The binder covered a surface of the B3/B4 tRNA-binding domain-containing protein from Parasutterella that was formed by helices, a short stretch of strand and the loops beside them. One loop presented a run of mostly hydrophobic side chains, with arginines, lysines and acidic residues nearby. The binder was a helical miniprotein of 82 residues. All structures and binding outcomes described here were computed, and none was measured in an experiment.

Target sequence: MNNSFSVEKKVFEVLPDYCVGVIRASIPNKEGAANAVSELFRKELQRFFHQSQGVALRETKNISAYRSALQKAGINPNKFMCSIEALSRRVQKSGVLPEIDPIVDLGNAISLKYLLAVGAHDLANAQENSIAVRFSEAGDLFRPMGTLTDEAVPEGELVYVSRHQVKTRRFIWRQSDDGKITNLTTEYLIPLDGFIGTNDDDVIKARDEFASLLTEWFGASVSTGFVSKENNIFNF

Starting binder sequence: MTVMEEFLERFREALKTGNLADFLERLIEVFKGDEKAKDALEFLERFKKAYRANGGHLSYWEVLDLLEKFDDHEDVLERFLR

Here is the predicted structure of the unmutated complex.
């Protein structure tokens, strides 16, 4: 498939309620809005820090749903903690996170606001300008962060992938070196993972807020989609 | 401002101004002076090596892993910030 995001139908046999809000964004210039993003991000960190005191994060609606999905996919959620559980725990503890890239920082602000797993992939390095969620196959390779070499991925692992280049290991756990956002990135695929009947309304709200801010603050060209069992491909 | 907040402010400034390699070298020297911080020092040296091999680009998750190594060593970070 060209210029698409998809979830293979076999994934829905394991996760029937899985859904993904998707943003495809072109942002040729990230200058000028970095301070606005930093202000929004820090405000969101303080809000979450204060509101999360005494909260058992793993028992919240959203984090428990991500943990259940990992378990159903054969992934230990304590070993391979999803992105939003990791971020929220750190903010609950310290009230701070690093600020590295304005698009990533904005995505993390949205992630904390809605308590959703929000990713960001450099689409220019994706084969056929496309990314899929599927179980890994023979020949799938992953480039660990900070390395120049690929390693084989065990078969049957739920992954984000572009052809045979695995973009995240263990569903929503760890991104590849070749899929990461850098200061040179202009083309983005941004998934927001969720579950119909649990948080799909918030996935749509978060997707739309994030897309609106990308347009308003960065002049981004955006298109949005929503992928589920009933409609498993977003063409952009 | 907490120790971690101040550290992250200086880390971000070093990154923005192209001085992170020097920043990391200074940080390593302070960690070398503390025998109880050996695990964090080893991680920090690998982090610097990866940063240089990757042409000065950072993964957000590499930075988070580094901060987790520092959680039990705020006294060392405090000496660095001084």
């Amino acid at each position: 498939m060209n210029n698409s995001f998809s979830v293979e139908k076999k994934v829905f046999e394991v996760l029937p309620d899985y859904c993904v809000g998707v943003i495809r964004a072109s942002i040729p210039n990230k200058e000028g809005a970095a301070n606005a993003v930093s202000e929004l991000f820090r405000k969101e960190l303080q809000r979450f820090f204060h509101q999360s005191q005494g909260v058992a994060l793993r028992e919240t609606k959203n984090i428990s749903a991500y943990r259940s999905a990992l378990q159903k996919a054969g992934i230990n959620p304590n070993k391979f903690m999803c992105s939003i559980e990791a971020l929220s725990r750190r903010v609950q503890k310290s009230g701070v996170l690093p600020e590295i890239d304005p698009i990533v920082d904005l995505g993390n602000a949205i992630s904390l606001k809605y308590l959703l797993a929000v990713g960001a992939h450099d689409l220019a390095n994706a084969q056929e300008n496309s990314i899929a969620v599927r179980f890994s196959e023979a020949g799938d390779l992953f480039r660990p962060m900070g390395t120049l070499t690929d390693e084989a991925v065990p078969e049957g692992e739920l992954v984000y992938v572009s052809r045979h280049q695995v973009k995240t290991r263990r569903f929503i756990w760890r991104q590849s070196d070749d899929g990461k956002i850098t200061n040179l990135t202009t083309e983005y695929l941004i998934p927001l993972d969720g579950f119909i009947g649990t948080n799909d309304d918030d996935v749509i709200k978060a997707r739309d807020e994030f897309a609106s801010l990308l347009t308003e603050w960065f002049g981004a060209s955006v298109s949005t989609g929503f992928v589920s069992k009933e409609n498993n491909i977003f063409n952009f | 401002m907490t120790v971690m907040e101040e550290f992250l402010e200086r880390f971000r400034e070093a990154l923005k101004t192209g001085n992170l390699a020097d920043f990391l070298e200074r940080l390593i020297e302070v960690f070398k002076g503390d025998e109880k911080a050996k695990d964090a020092l080893e991680f920090l040296e690998r982090f610097k090596k990866a940063y240089r091999a990757n042409g000065g680009h950072l993964s957000y998750w590499e930075v988070l892993d580094l901060l987790e190594k520092f959680d039990d060593h705020e006294d060392v970070l405090e000496r660095f910030l001084r």

The starting binder met this surface mainly through helices 1 and 4. Its L8, Y60, V63, L64 and L67 gathered around the target's P98, while its E9, R12, D65 and D71 formed salt bridges. Each trial mutated the best design so far, called the parent sequence, and was judged against it.

In trial 1, the prediction was that L8E and L67F together may render the binder far less potent at binding than the parent sequence. Binder L8, in helix 1, had rested against the target's V96, L97 and P98, and binder L67, in helix 4, against P98. The variant could not be placed reliably on the target, so its new contacts were unknown. A charge facing a hydrophobic loop was a plausible cause, but this trial could not separate the mutations.

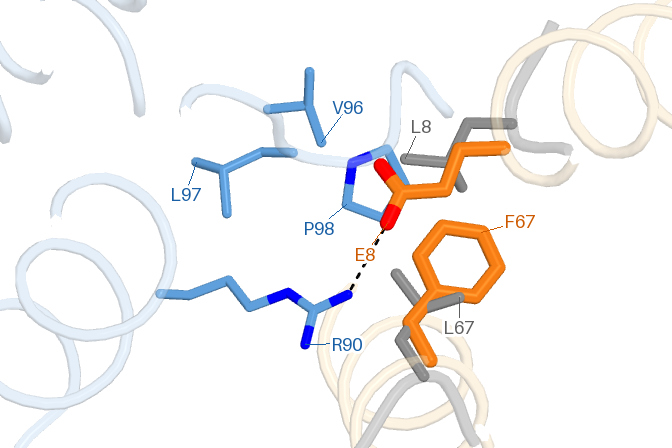
L8E and L67F near target R90, V96, L97 and P98, with old side chains in gray, new ones in orange and target residues in blue. Here and below, any dashes link polar atoms that lie close in one sampled model; only those that persist from model to model count as bonds in the text.

Trial 2 paired E5D with L67E, and predicted binding went down sharply. Binder E5, in helix 1, had touched the target's V96, and once again no dependable bound structure emerged. E5D only shortened an acidic side chain, whereas L67E brought a charge to a position facing the target's P98. The latter seemed the likelier culprit, although neither was tested alone.

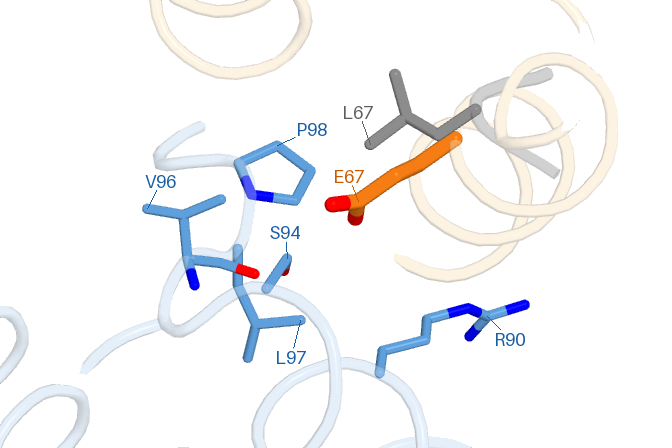
L67E near target R90, S94, V96, L97 and P98.

In trial 3, the K16R variant's modelled binding paralleled that of the parent sequence. Neither lysine nor arginine at this helix 1 position kept a lasting contact with the target, and the positive charge was conserved. The mutation was not retained.

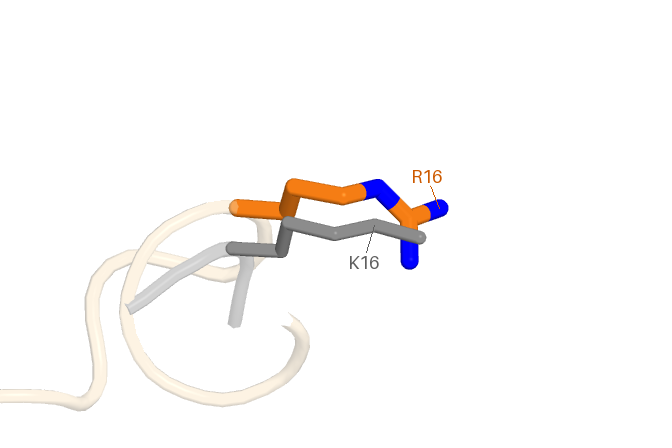
K16R, with no target residue close enough to be drawn.

Given L67F alone, in trial 4, the model expected diminished binding. The phenylalanine still lay against the target's P98, and its backbone gained a hydrogen bond with target R90. Binder Y60 and E68 picked up contacts with target N108 and R90, respectively, but binder L64 lost touch with P98. The ring may have been too bulky to share this space with its neighbor.

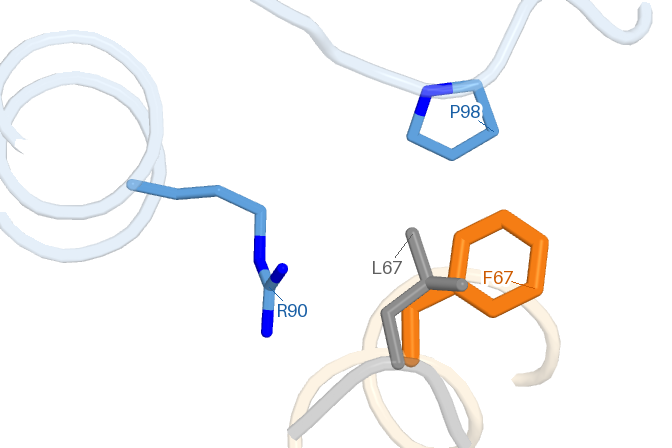
L67F beside target R90 and P98.

For the L8E variant of trial 5, predicted affinity declined steeply. This mutation was enough by itself to leave the binder without a credible placement, and so could account for much of trial 1. Leucine had covered the target's V96, L97 and P98. A glutamate there would probably have had to shed water without finding a compensating charge.

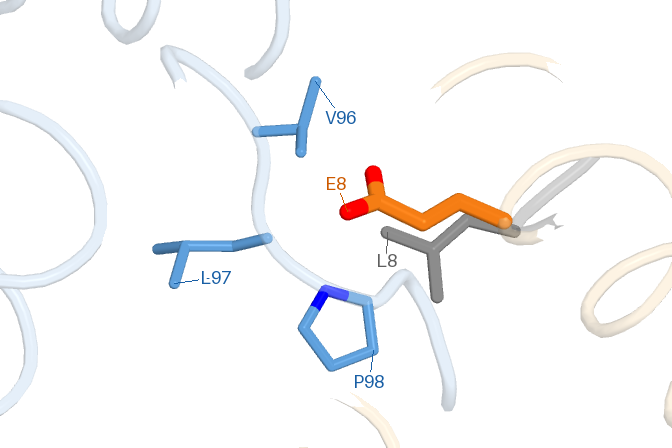
L8E near target V96, L97 and P98, with the variant laid onto the earlier design's pose.

Trial 6 combined R12K with L64N, which left the binder about equally potent in the prediction. In helix 1, K12 kept the arginine's salt bridge with target E99, remained near the like charge of target R42, and added a hydrogen bond to target S38. In helix 4, N64 exchanged the leucine's contact with target P98 for a hydrogen bond to target R90. Binder Y60 moved toward the target's L87 and L97, losing I100 and its hydrogen bond to the P98 backbone. Gains and losses may have offset each other, and the parent sequence stood.

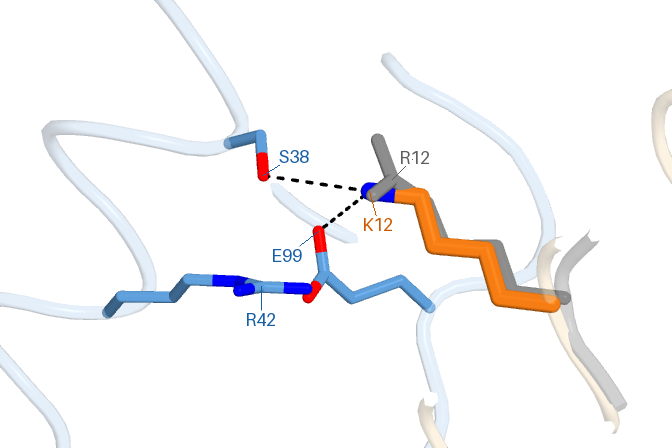
R12K among target S38, R42 and E99.

With L64F, in trial 7, predicted binding went up. Whereas leucine had touched only the target's P98, phenylalanine reached A86, L87 and R90 on a target helix and L97 on the loop. The broad ring appeared to fill a recess between the two, lined by hydrophobic groups and the arginine side chain. Elsewhere, binder A50 and E62 gained contacts with target G146, while binder L15 and N54 lost theirs with target I100 and K180. L64F entered the parent sequence.

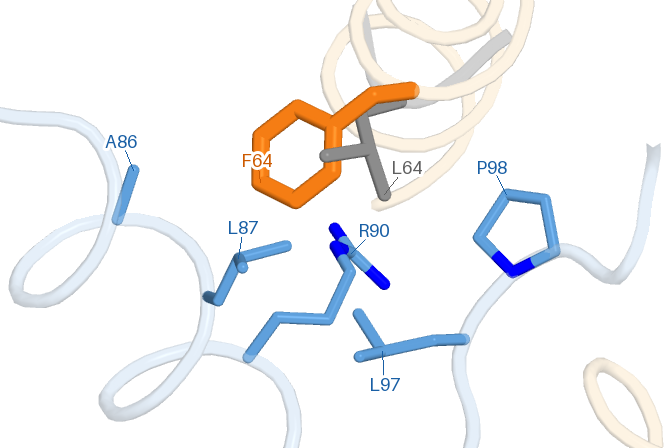
L64F among target A86, L87, R90, L97 and P98.

In trial 8, the variant carrying E5L and L67I matched the new parent sequence in computed binding. Binder L5 touched the target's V96, as the glutamate had, suggesting that this contact did not require a charge. Binder I67 lay against target R90 and P98, as the leucine did in this parent, but lacked its backbone hydrogen bond to R90. With little changed at the interface, the pair was not kept.

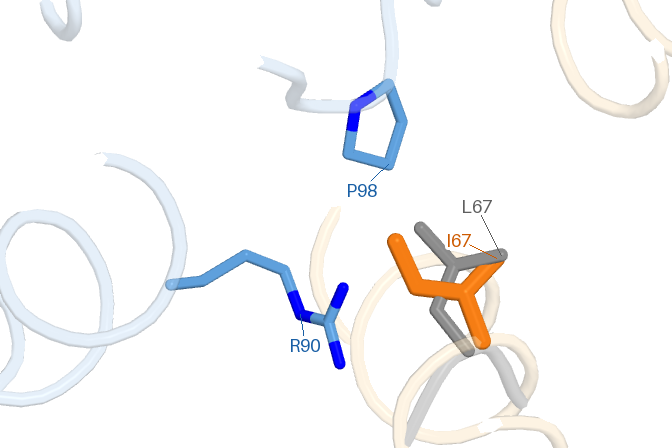
L67I beside target R90 and P98.

Given W61L in trial 9, the model expected weaker binding. This helix 4 tryptophan had stretched from the target's S83, A86 and L87 across to M145 and R174. Leucine retained only M145 and R174, and binder Y60 shifted toward target L87, giving up I100 and its hydrogen bond to the P98 backbone. The large indole ring was apparently needed to span the distance to the target helix.

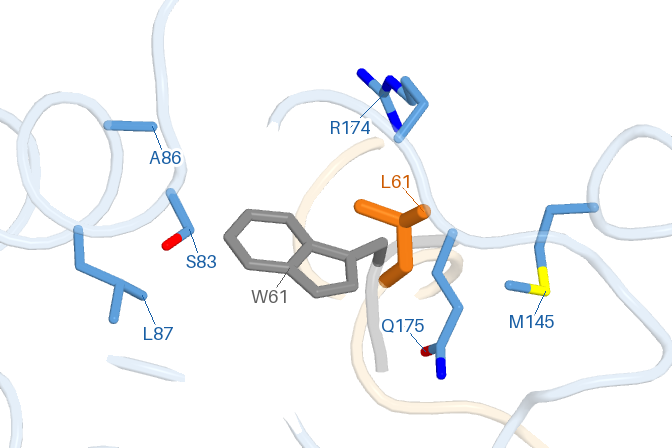
W61L near target S83, A86, L87, M145, R174 and Q175.

For F64D, in trial 10, predicted affinity fell markedly. The aspartate formed a salt bridge with target R90 but abandoned the ring's packing against A86, L87, R90 and L97. Binder Y60 again drifted toward target L87 and away from I100. Evidently the ion pair could not replace the buried ring. Since neutral asparagine had been tolerated in place of leucine in trial 6, alongside R12K, the cost of putting a charge in this recess may also have contributed.

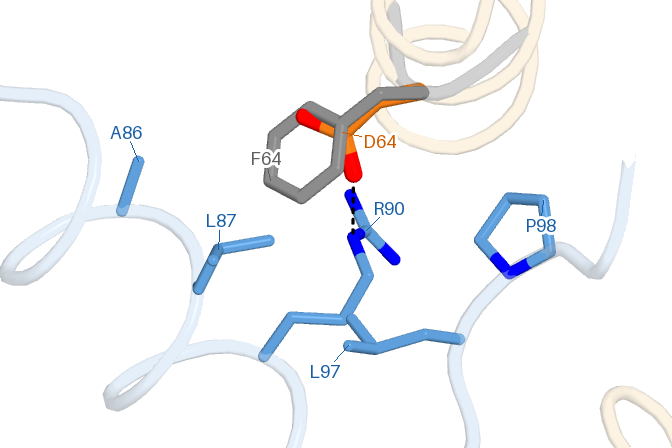
F64D among target A86, L87, R90, L97 and P98.

Trial 11 suggested that Y60F with L67I may render the binder more potent than the parent sequence. Binder Y60, in helix 4, had hydrogen-bonded to target N108 and the P98 backbone while touching P98, I100 and V104. F60 gave up the hydrogen bonds and I100, kept P98 and V104, and reached L87 and L97. Binder I67 stayed against target R90 and P98, and binder E62 gained a salt bridge with target K180. Removing the hydroxyl may have let the ring settle into more hydrophobic surroundings. The neutral result with L67I in trial 8 pointed toward Y60F, but that mutation was never isolated. Both were carried forward.

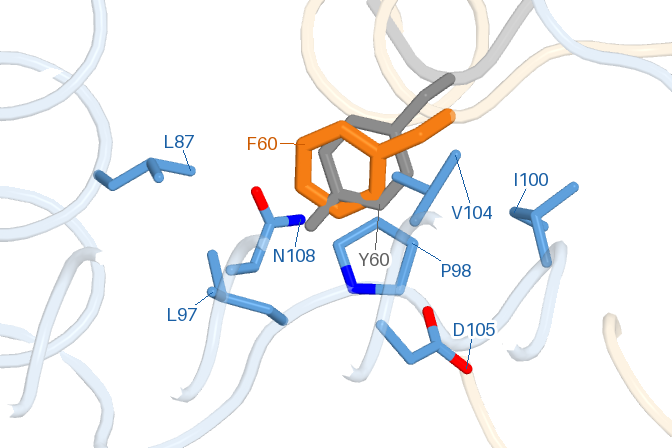
Y60F near target L87, L97, P98, I100, V104 and N108.

With H57Q, in trial 12, predicted binding stayed put. Binder H57, in the loop before helix 4, had touched the target's T182 and L184 and hydrogen-bonded to N183. Glutamine preserved the packing and bonded to T182 instead. Either polar side chain seemed able to serve this edge of the interface, and histidine remained.

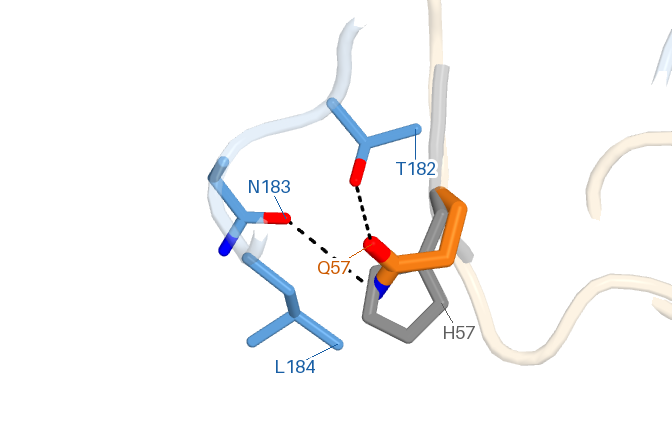
H57Q beside target T182, N183 and L184.

In trial 13, the D71L variant underperformed the parent sequence in modelled binding. Binder D71, in helix 4, had formed salt bridges with the target's R90 and K93, whereas leucine merely leaned on R90. Binder L8 also lost target L97, and binder I67 lost target P98. The acid probably both complemented this basic patch and helped to seat the nearby hydrophobic residues.

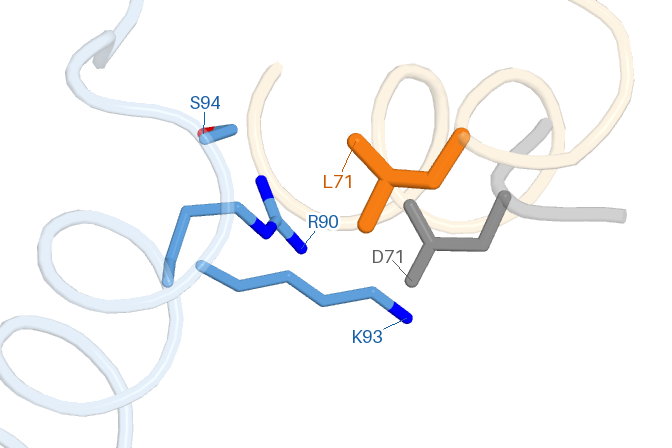
D71L near target R90, K93 and S94.

Given V63Q in trial 14, the model expected greatly diminished binding. Glutamine at this helix 4 position touched the target's P98 and I100, just as valine had, so its own contacts did not explain the drop. Binder L8, however, lost target L97 and P98, and binder H57 lost its hydrogen bond to target N183. The longer, polar side chain may have been costly to bury and disturbed the packing around it.

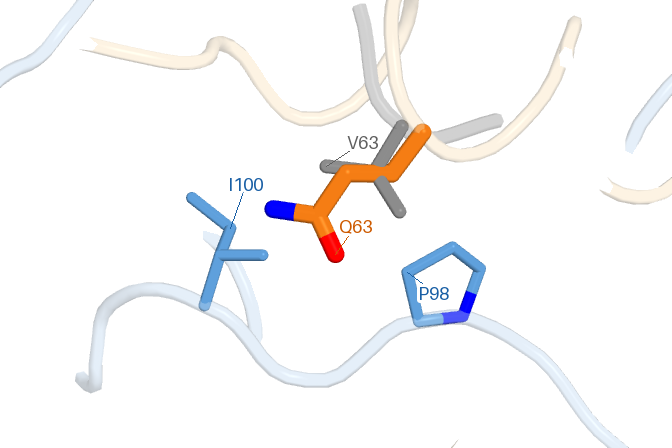
V63Q beside target P98 and I100.

For the variant with M1R and H57Q, in trial 15, predicted affinity held steady. The binder's N-terminal residue made no persistent target contact as either methionine or arginine. Binder Q57 again touched target T182 and L184, with a hydrogen bond to T182 replacing the one to N183. Neither mutation was adopted.

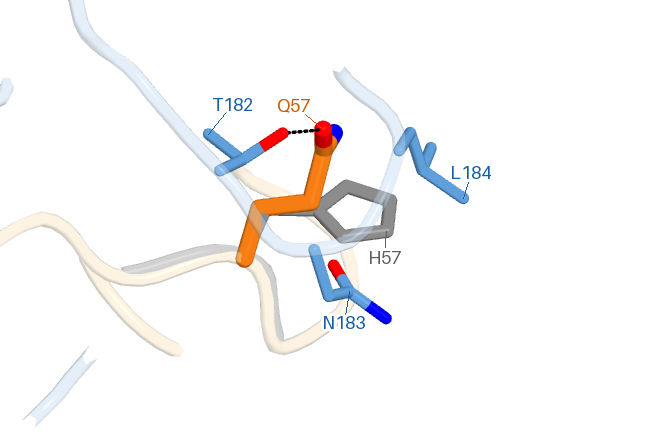
H57Q near target T182, N183 and L184.

In trial 16, F60M with F64I made the binder far less potent, according to the prediction. Binder M60 kept the target's L87 and P98 but lost L97 and V104. Binder I64 touched only P98, vacating the recess at A86, L87, R90 and L97. Binder L8 lost target L97 as well, and binder E68 lost a salt bridge with target R90. Both replacements were hydrophobic, which suggested that size and shape mattered too, although their separate effects were unknown.

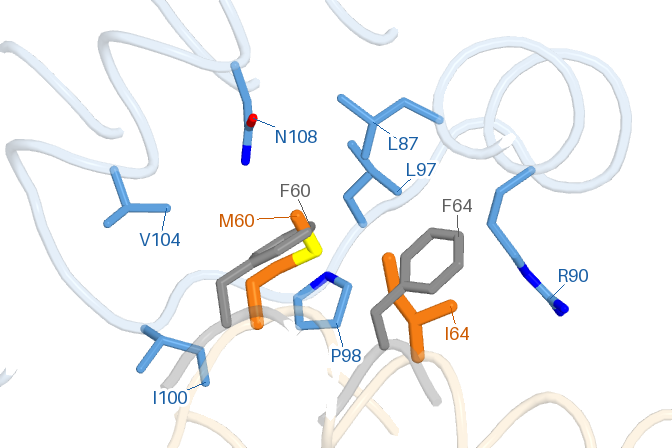
F60M and F64I near target L87, R90, L97, P98, I100, V104 and N108.

The best design overall was that of trial 11, which carried Y60F, L64F and L67I. It was predicted to bind far better than the starting design, and its interface was modelled with confidence.

Final binder sequence: MTVMEEFLERFREALKTGNLADFLERLIEVFKGDEKAKDALEFLERFKKAYRANGGHLSFWEVFDLIEKFDDHEDVLERFLR

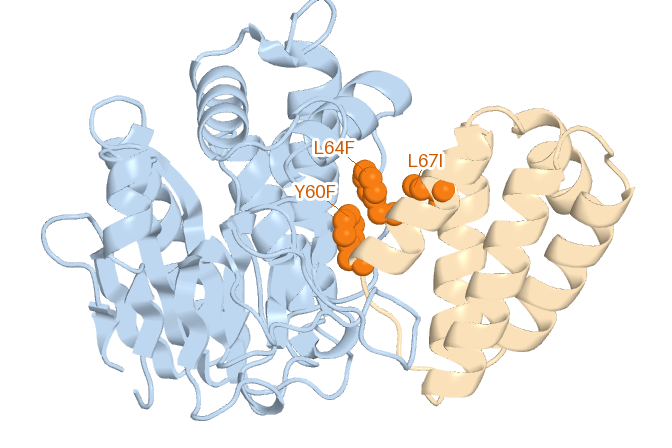
The whole final complex, with the target in pale blue, the binder in pale orange and the side chains that differ from the start as orange spheres.

Taken together, the predictions favored a binder that covered the target's V96, L97 and P98 and the adjoining helix face at A86 and L87 with well-fitted hydrophobic side chains. Large rings suited the center: phenylalanine at binder position 64, tryptophan at 61 and, on less direct evidence, phenylalanine at 60. Aliphatic residues suited the positions around target P98, with leucine at binder position 8, valine at 63 and leucine or isoleucine at 67. At the rim, the predictions favored an acid at binder position 71, facing target R90 and K93. Salt bridges from binder E9, E62, D65 and E68 were also present but were not tested by mutation. Binder positions 1, 16 and 57 tolerated the substitutions tried, as did 5 and 12 in the paired mutations E5L with L67I and R12K with L64N. The changes to avoid were an acid at binder position 8 or 64 and probably 67, a longer polar residue at 63, a bulky ring at 67, loss of the acid at 71, and smaller side chains in place of the central rings.